Biochemist: The target is uS8, a small ribosomal subunit protein from Candidatus Jorgensenbacteria. The site is a helical surface bordered by strands and loops, and the binder is a nanobody, numbered sequentially along its chain.

The target sequence: MYLNFLTKIKNARAAGRKTLRTGYGRMELAIAEELCQAGFLDKIELKGKPLKKELEIFLKGKRQIRGFKFFSKPSVKNYCGYRKLPSIKSGYGLLILSTSKGIKNGEMAKKEKVGGQLLFGVW

The starting binder: EVQLVESGGGLVQPGGSLRLSCVGSGRTSNTLSMGWYRQAPGQEPEFLARIYLGDYTKYADSVKGRFTISRDLAKSTVYLQMDYLKPEDTAVYYCNARTGTGRPSAWGQGTQVTVSS

Co-folded model of the target and the binder:
């Protein structure tokens, strides 16, 4: 589910698109917000009708997306405690994980002393 | 830029309720999500709740079932309803707004909540 969302972002960027419009998802929204805060995306807008909500993702953030590293797939879960969270590109990149407190970046998960399921890295 | 002002704090007995308000002003149309945190003296800040676009909410386990986040977009206001308050809930409560694109989150000045018999 979220892997399809990241693939859509990757493909839309590769095609030179300025925006991506996709179905509303809570996990996807939380992930997109983390990418915006880190500067990889520009902004997110809620679109569509109340019964068929959509997200419009503005792809041109201040940071370019150079690559992704995926840690978990639907059939393979990769869990990690907060003390052992991996660094992405020696701290240059951003780690995203799913925790009991919601979707977090790695730096915030360490501060909150919460581990979880590793999702992906981006740089 | 977004400016945030919290209100609604005060002294309440254990088991009581309070409703905190956070009024936003300035460039509020660019706000992604808004949340509540608290900090007791000598403690690290604690995440409590967040409300995202489309009214998706997330809560810390410590307050789930007792605290409810909501918002009124017309008033640019987010609320935290706090029920069944305990002495352990005593802290300064802060409102937070995330606005995207590498910009720092906006924070309010905080409102004191004291739960004491």
């Amino acid at each position: 589910m979220y892997l399809n969302f990241l693939t859509k972002i990757k493909n839309a960027r590769a095609a030179g698109r300025k925006t991506l419009r996709t179905g509303y998802g809570r996990m996807e929204l939380a992930i997109a917000e983390e990418l915006c805060q880190a500067g990889f995306l520009d902004k997110i807008e809620l679109k569509g009708k109340p019964l068929k909500k959509e997200l419009e993702i503005f792809l041109k953030g201040k940071r370019q997306i150079r690559g992704f590293k995926f840690f978990s797939k639907p059939s393979v879960k990769n869990y990690c405690g907060y003390r052992k969270l991996p660094s992405i590109k020696s701290g240059y990149g951003l780690l995203i994980l799913s925790t009991s407190k919601g979707i977090k970046n790695g730096e915030m998960a360490k501060k909150e002393k919460v581990g979880g399921q590793l999702l992906f890295g981006v740089w | 830029e977004v400016q945030l002002v919290e209100s609604g704090g005060g002294l309440v007995q254990p088991g009581g309720s309070l409703r905190l308000s956070c009024v936003g002003s300035g460039r509020t149309s660019n706000t992604l999500s808004m949340g509540w945190y608290r900090q007791a003296p000598g403690q690290e800040p604690e995440f409590l709740a967040r409300i995202y676009l489309g009214d998706y909410t997330k809560y810390a386990d410590s307050v789930k079932g007792r605290f409810t986040i909501s918002r009124d977009l017309a008033k640019s206001t987010v609320y935290l309803q706090m029920d069944y308050l305990k002495p352990e809930d005593t802290a300064v409560y802060y409102c937070n707004a995330r606005t995207g694109t590498g910009r720092p989150s906006a924070w309010g000045q905080g409102t004191q909540v004291t739960v004491s018999s």

How do they meet?

Structural biologist: All structures and binding outcomes here are computed, not measured. The binder's three variable loops, CDR1, CDR2 and CDR3, gather around the target helix bearing Leu29, Glu33, Glu34, Cys36 and Gln37. Each trial changes the running best, initially this starting binder.

Biochemist: Is binding lower or higher after p.Arg98Pro/p.Gly102Thr?

Structural biologist: Much lower in the prediction, with no reliable pose. In CDR3, Arg98 forms salt bridges with target Glu33 and Glu34, and Gly102 makes backbone hydrogen bonds with target Cys36 and Gln37. Proline removes the charge and both changes restrict the backbone, so either could be responsible.

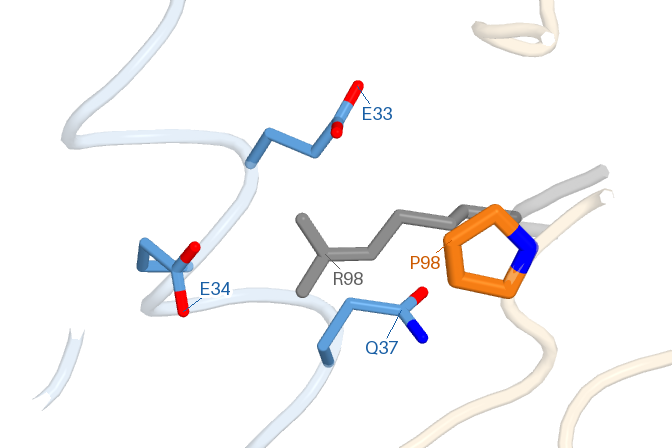
The p.Arg98Pro change overlaid on the earlier pose, with the old side chain gray, the new one orange, and target Glu33, Glu34 and Gln37 blue. Dashes in these pictures mark polar contacts in a single prediction; only those that persist from model to model count as bonds in the text.

Biochemist: Describe how p.Gly54Ser/p.Gly100Ala binds compared with the running best.

Structural biologist: It is predicted to bind far more weakly. The backbones of Gly54 in CDR2 and Gly100 in CDR3 hydrogen-bond to target Lys53 and Gln37, respectively. The variant's placement is uncertain; perhaps one or both turns need glycine's flexibility.

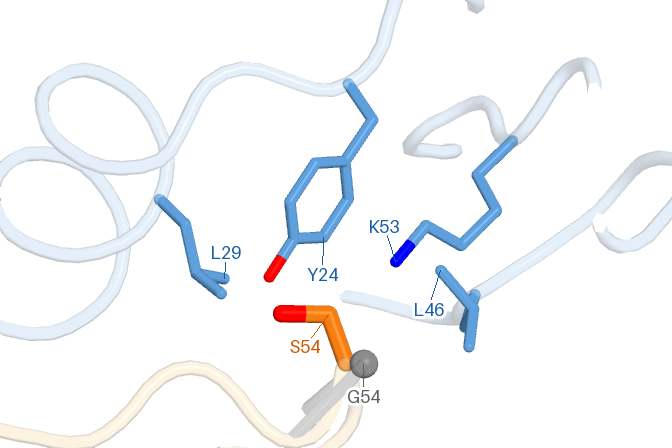
The p.Gly54Ser change on the earlier pose, with target Tyr24, Leu29, Leu46 and Lys53.

Biochemist: Say whether p.Leu32His raises binding.

Structural biologist: It doesn't; predicted binding drops sharply. Leu32 in CDR1 rests against target Glu33 and Ile44, whereas histidine yields no dependable complex. A polar, rigid ring probably fits this patch less well than leucine's nonpolar branches.

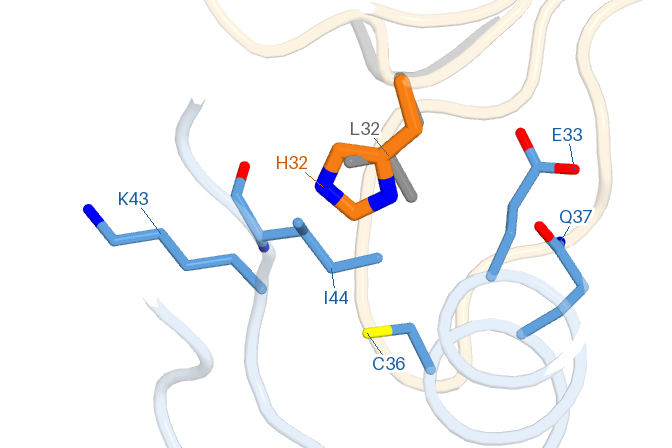
The p.Leu32His change beside target Glu33, Cys36 and Ile44.

Biochemist: Is binding lower or higher after p.Tyr56Gln/p.Gly100Thr?

Structural biologist: Far lower, as computed, and the pose is unresolved. CDR2 loses the Tyr56 ring that lies against target Arg26, while CDR3 gains a branched side chain where its backbone bonds to target Gln37. Their effects cannot be separated.

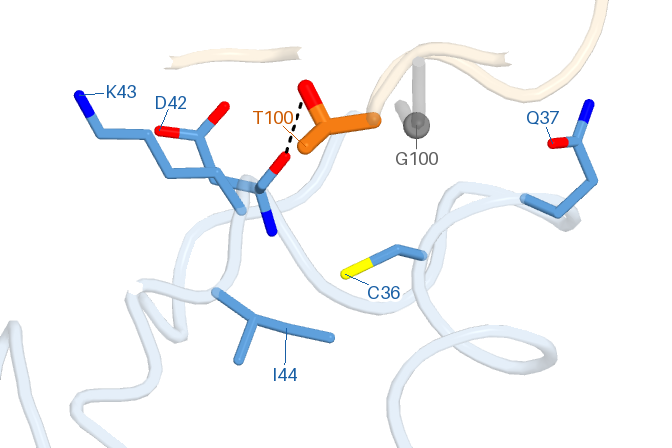
The p.Gly100Thr change with target Cys36, Gln37 and Asp42.

Biochemist: How does p.Leu53Phe compare with the running best?

Structural biologist: It is expected to bind much more weakly. Leu53 in CDR2 nestles against target Leu29 and Ile44, with its backbone hydrogen-bonded to target Tyr24. Phenylalanine is also hydrophobic but gives no convincing pose, suggesting that shape matters here.

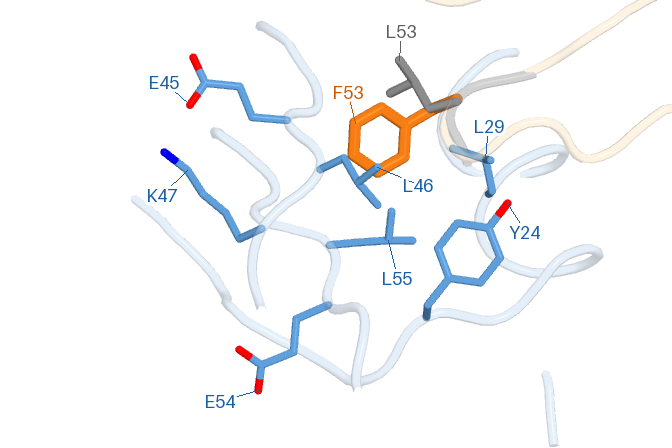
The p.Leu53Phe change on the earlier pose, near target Tyr24, Leu29 and Leu46.

Biochemist: Does p.Leu53Trp raise binding?

Structural biologist: No, it greatly lowers predicted binding. An even larger ring replaces the leucine against target Leu29 and Ile44, and again the binder cannot be placed reliably. This hydrophobic patch may lack room for aromatics.

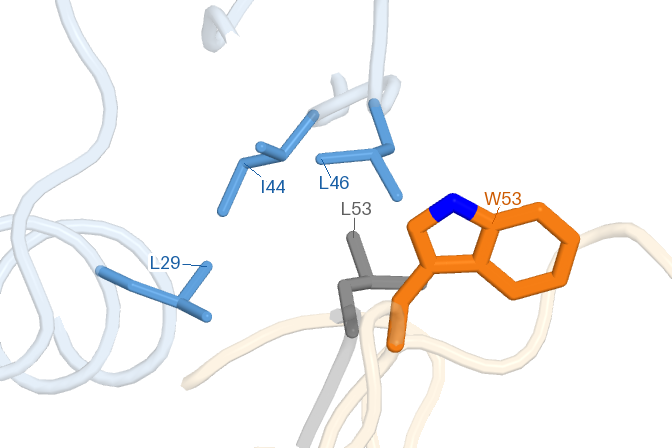
The p.Leu53Trp change on the earlier pose, with target Leu29, Ile44 and Leu46.

Biochemist: Is binding lower or higher after p.Leu53Ile/p.Lys58Gln?

Structural biologist: Higher in the prediction, and both changes carry forward. Binder Ile53 keeps leucine's contacts and also reaches target Glu45. In CDR2, Lys58 lies against target Lys101 and Gly102, which Gln58 only grazes. A better aliphatic fit or less repulsion between lysines could explain the gain, but neither change is tested alone.

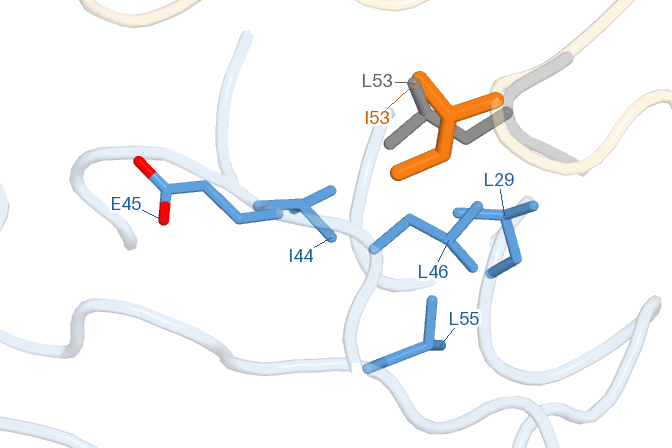
The p.Leu53Ile change among target Leu29, Ile44 and Glu45.

Biochemist: Describe how p.Gly102Leu binds compared with this new running best.

Structural biologist: Far more weakly, by prediction. Binder Gly102 now only brushes target Cys36 and Gln37. With leucine the pose shifts, leaving that residue loosely near target Leu29, Glu33 and Leu46, and binder Thr101 loses its packing against target Asp42. The original loop arrangement may not accommodate the bulk.

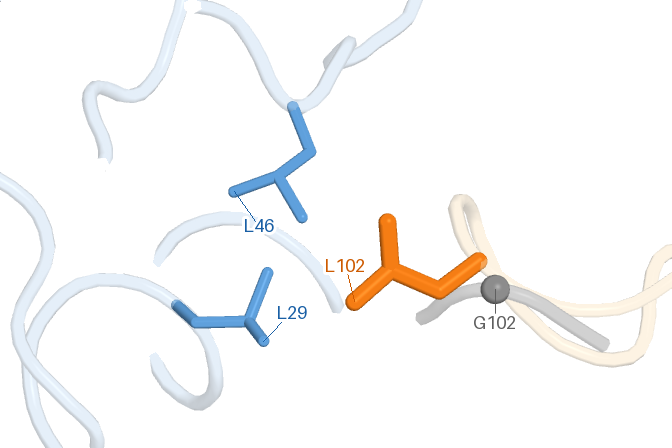
The p.Gly102Leu change near target Leu29 and Leu46, with the old binder overlaid on the new pose.

Biochemist: Say whether p.Arg50Gly/p.Tyr56Ile raises binding.

Structural biologist: It doesn't; computed binding falls steeply, without a trustworthy pose. Arg50 in CDR2 has only marginal contact with target Glu33, though its charge may complement that acid. Losing it, or losing the binder's Tyr56 ring against target Arg26, could account for the fall.

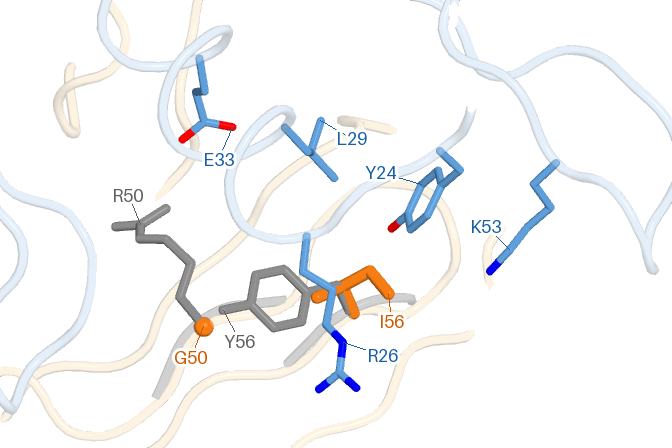
The p.Arg50Gly/p.Tyr56Ile changes on the earlier pose, with target Arg26, Leu29 and Glu33.

Biochemist: Is binding lower or higher after p.Gly54Leu/p.Arg98Asn?

Structural biologist: Much lower, as modelled, with no clear docking arrangement. Leucine may crowd the turn that bonds to target Lys53, while asparagine lacks arginine's reach across target Glu33, Glu34 and Gln37.

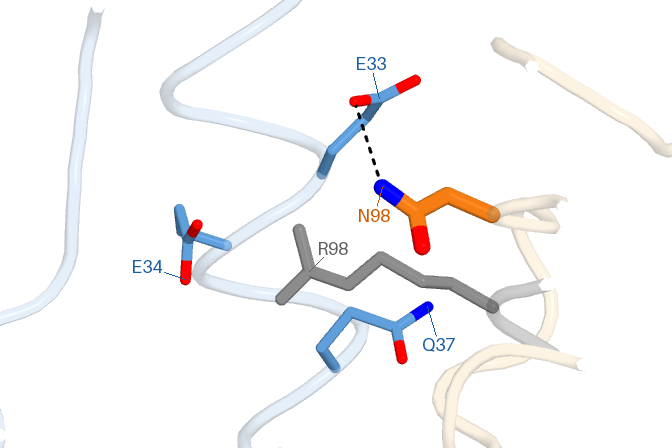
The p.Arg98Asn change facing target Glu33, Glu34 and Gln37.

Biochemist: How does p.Arg98Ser alone compare with the running best?

Structural biologist: Its predicted binding is far weaker, and its pose is uncertain. This isolates binder position 98. Serine is probably too short to replace either arginine's packing against target Glu33 and Gln37 or its polar link to target Glu34.

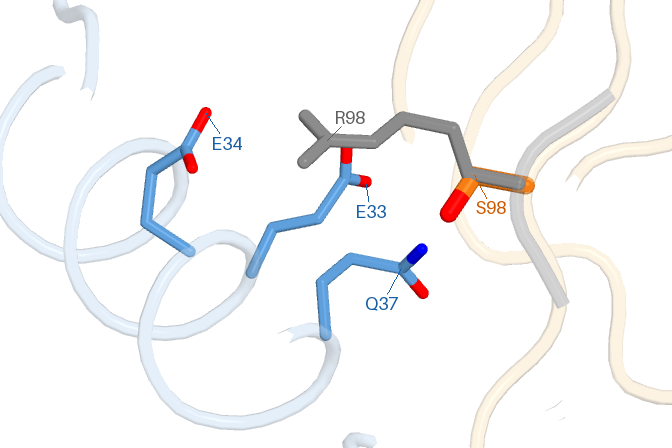
The p.Arg98Ser change on the earlier pose, with target Glu33, Glu34 and Gln37.

Biochemist: Does p.Gly54Gln/p.Arg98Ser raise binding?

Structural biologist: No, expected binding is again much lower, with no credible pose. The arginine that spans the target helix is gone, and glutamine at the binder turn beside target Lys53 does not compensate. Since serine alone is so damaging, this says little about glutamine.

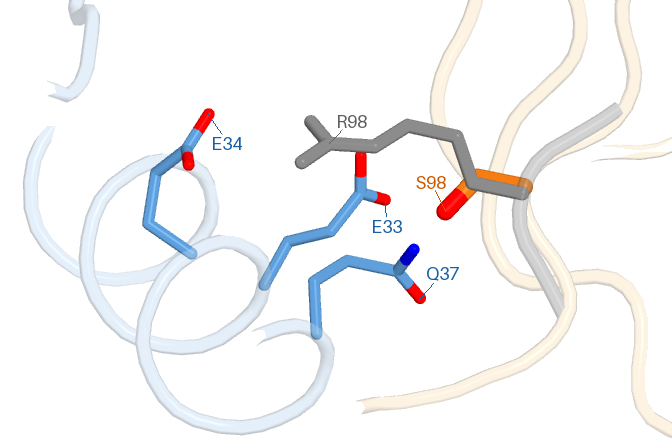
Target Glu33, Glu34 and Gln37 around p.Arg98Ser, overlaid on the earlier pose.

Biochemist: Is binding lower or higher after p.Gly100Ser/p.Gly102Thr?

Structural biologist: Far lower in the prediction. Both binder glycines normally sit by target Gln37, but the variant docks differently: its Ser100 hydrogen-bonds to target Glu33 and its Thr102 meets target Leu46. New contacts in another pose need not mean a better interface.

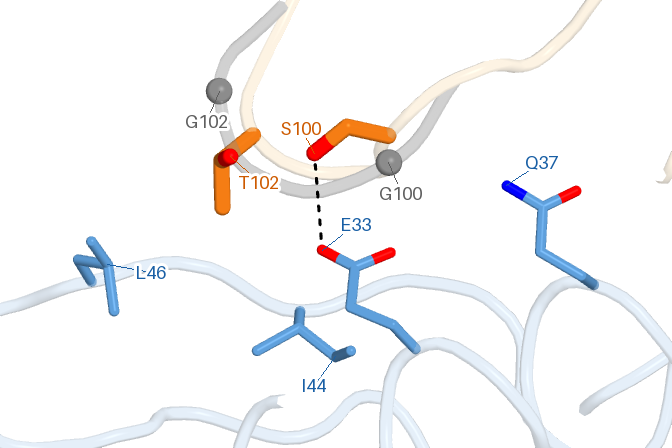
The p.Gly100Ser/p.Gly102Thr changes with target Glu33, Gln37 and Leu46, the old binder overlaid on the new pose.

Biochemist: Describe how p.Thr101Ser binds compared with the running best.

Structural biologist: It is predicted to bind more tightly and becomes the running best. Thr101 in CDR3 hydrogen-bonds to the backbone of target Leu41 and leans on target Asp42. Ser101 instead pairs backbone to backbone with target Cys36 and Asp42, with further hydrogen bonds to that aspartate. Dropping the methyl while keeping the hydroxyl may let the loop settle closer.

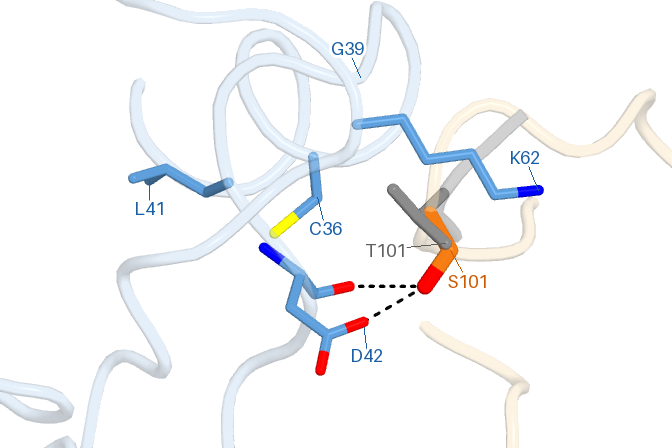
The p.Thr101Ser change beside target Cys36, Leu41 and Asp42.

Biochemist: Say whether p.Arg98Tyr/p.Ser105Thr raises binding.

Structural biologist: It does in the prediction, and both changes are kept. Binder Tyr98 gives up arginine's salt bridges but lies across target Glu33, Glu34 and Gln37, hydrogen-bonding to Glu34. CDR3 position 105 only skims target Gln37 before and after.

Elsewhere, binder framework residues join in: Tyr37 contacts target Met108, and Glu44 forms a salt bridge with target Lys113. Binder Ile53 leaves target Glu45, and binder Ser101 loses its bonds to the backbone of target Asp42. Covering the helix may matter more than positive charge, although the gain belongs to the pair.

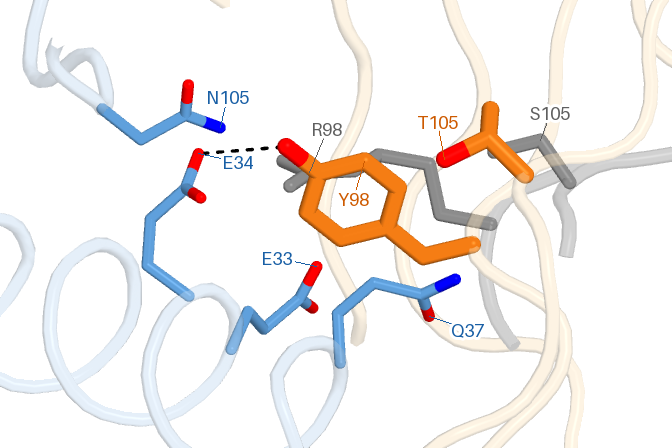
The p.Arg98Tyr/p.Ser105Thr changes with target Glu33, Glu34, Gln37 and Asn105.

Biochemist: Is binding lower or higher after p.Leu32Phe/p.Arg103Gly?

Structural biologist: Lower, as computed. Binder Phe32 retains leucine's current contacts with target Glu33 and Cys36 and adds Lys43, while CDR3 position 103 keeps its backbone bond to target Gln37. However, binder Ile53 trades target Ile44 for Leu46, and binder Ser101 loses its bond to target Leu41 and bonds differently to Cys36. These rearrangements may be costly, but the contacts give no clear cause.

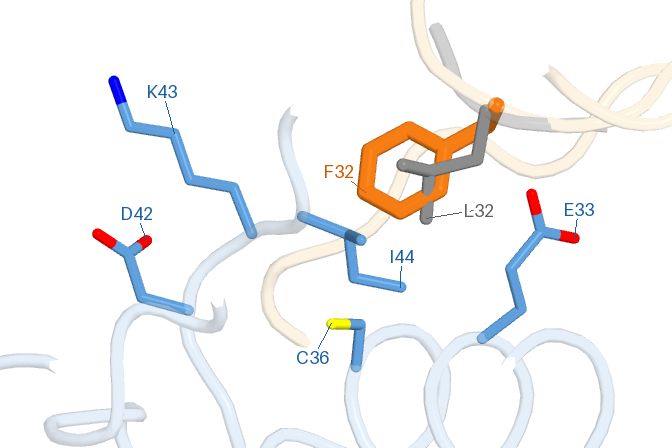
The p.Leu32Phe change against target Glu33, Cys36 and Lys43.

Biochemist: How does p.Gln58Glu/p.Gly102Arg compare with the running best?

Structural biologist: It is modelled to bind far more weakly, in a different pose. Binder Gly102 currently makes backbone hydrogen bonds with target Cys36 and Gln37; Arg102 instead engages target Tyr24 and Leu46. Binder position 58 moves from near target Lys101 into a salt bridge with target Lys62. These contacts apparently cannot replace the original fit.

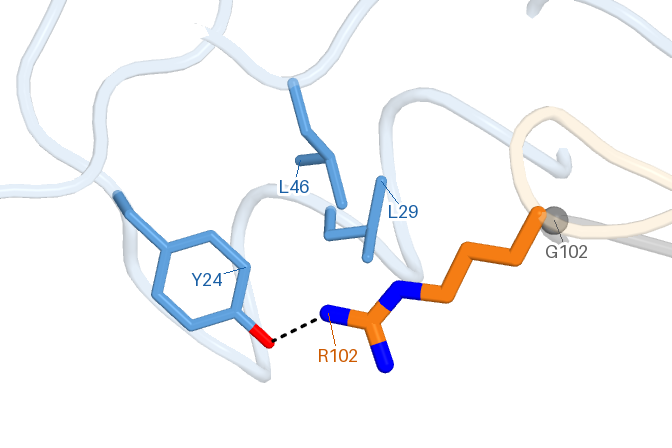
The p.Gly102Arg change near target Tyr24, Leu29 and Leu46, with the old binder overlaid on the new pose.

Biochemist: Does p.Tyr56Arg/p.Gly100Ala raise binding?

Structural biologist: No, it sharply lowers predicted binding and leaves the pose in doubt. Arginine puts a positive charge where tyrosine meets target Arg26, inviting repulsion, and alanine may disturb the binder turn at target Gln37. Either or both could matter.

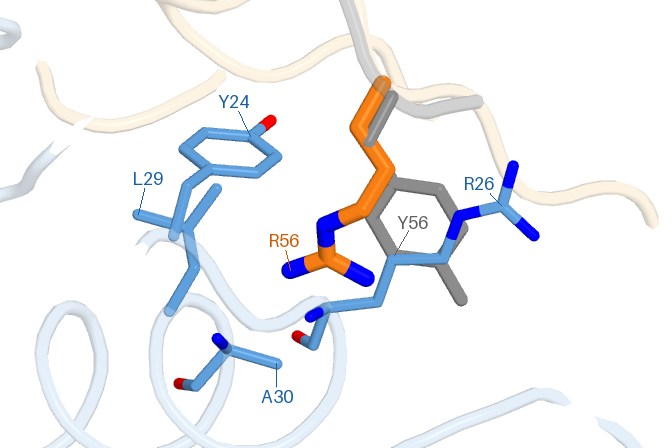
The p.Tyr56Arg change on the earlier pose, with target Tyr24, Arg26, Leu29 and Ala30.

Biochemist: Is binding lower or higher after p.Leu32Ile/p.Ser33Glu?

Structural biologist: Much lower by prediction, with no dependable placement. Binder Ser33 hydrogen-bonds to target Glu33 through both backbone and side chain, so glutamate would set one acid against another. That is a plausible cause, though isoleucine may also upset packing against target Glu33 and Cys36.

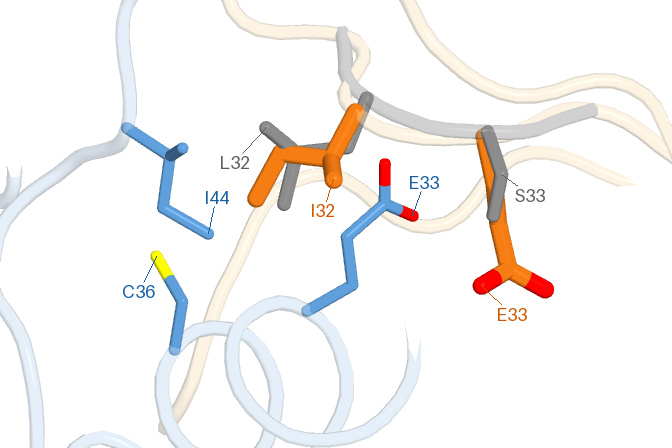
The p.Leu32Ile/p.Ser33Glu changes with target Glu33, Cys36 and Ile44.

Biochemist: Which design is best overall?

Structural biologist: The one carrying p.Leu53Ile/p.Lys58Gln/p.Arg98Tyr/p.Thr101Ser/p.Ser105Thr. It is predicted to bind far better than the start, with a confidently modelled interface.

Its sequence: EVQLVESGGGLVQPGGSLRLSCVGSGRTSNTLSMGWYRQAPGQEPEFLARIYIGDYTQYADSVKGRFTISRDLAKSTVYLQMDYLKPEDTAVYYCNAYTGSGRPTAWGQGTQVTVSS

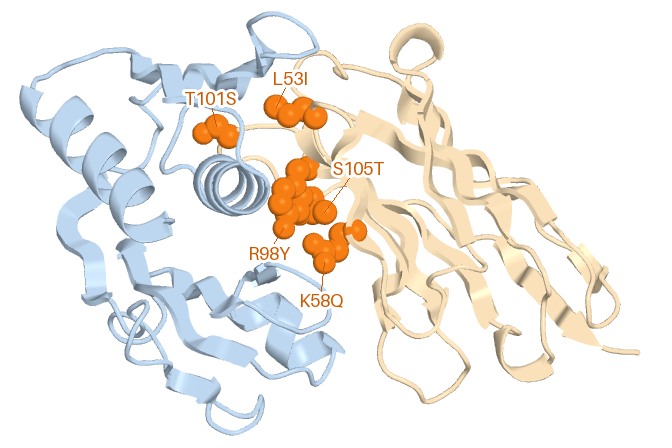
The whole final complex, with the target pale blue, the binder pale orange, and side chains that differ from the start as orange spheres.

Biochemist: What does this target want from a binder?

Structural biologist: The predictions favor close coverage of the target helix around Glu33, Glu34 and Gln37. That means a large side chain able to pack and hydrogen-bond at binder position 98, tyrosine or arginine, supported by Leu32 and the small hydroxyl of Ser33 in CDR1.

In CDR2, they favor isoleucine or leucine at 53 against target Leu29 and Ile44, and tyrosine at 56 against target Arg26. Binder Tyr52 also covers the helix but is never varied. In CDR3, they favor serine at 101 between glycines at 100 and 102, which seems to let the backbone bond to target Cys36 and Gln37. Binder Gln58 and Thr105 are compatible, with no separate benefit established.

In the binder, the predictions argue against aromatics at 53, histidine at 32, a short side chain at 98 and bulk at 102. On the weaker evidence of paired changes, they also discourage an acid at 33 and replacing Gly54, Tyr56 or Gly100.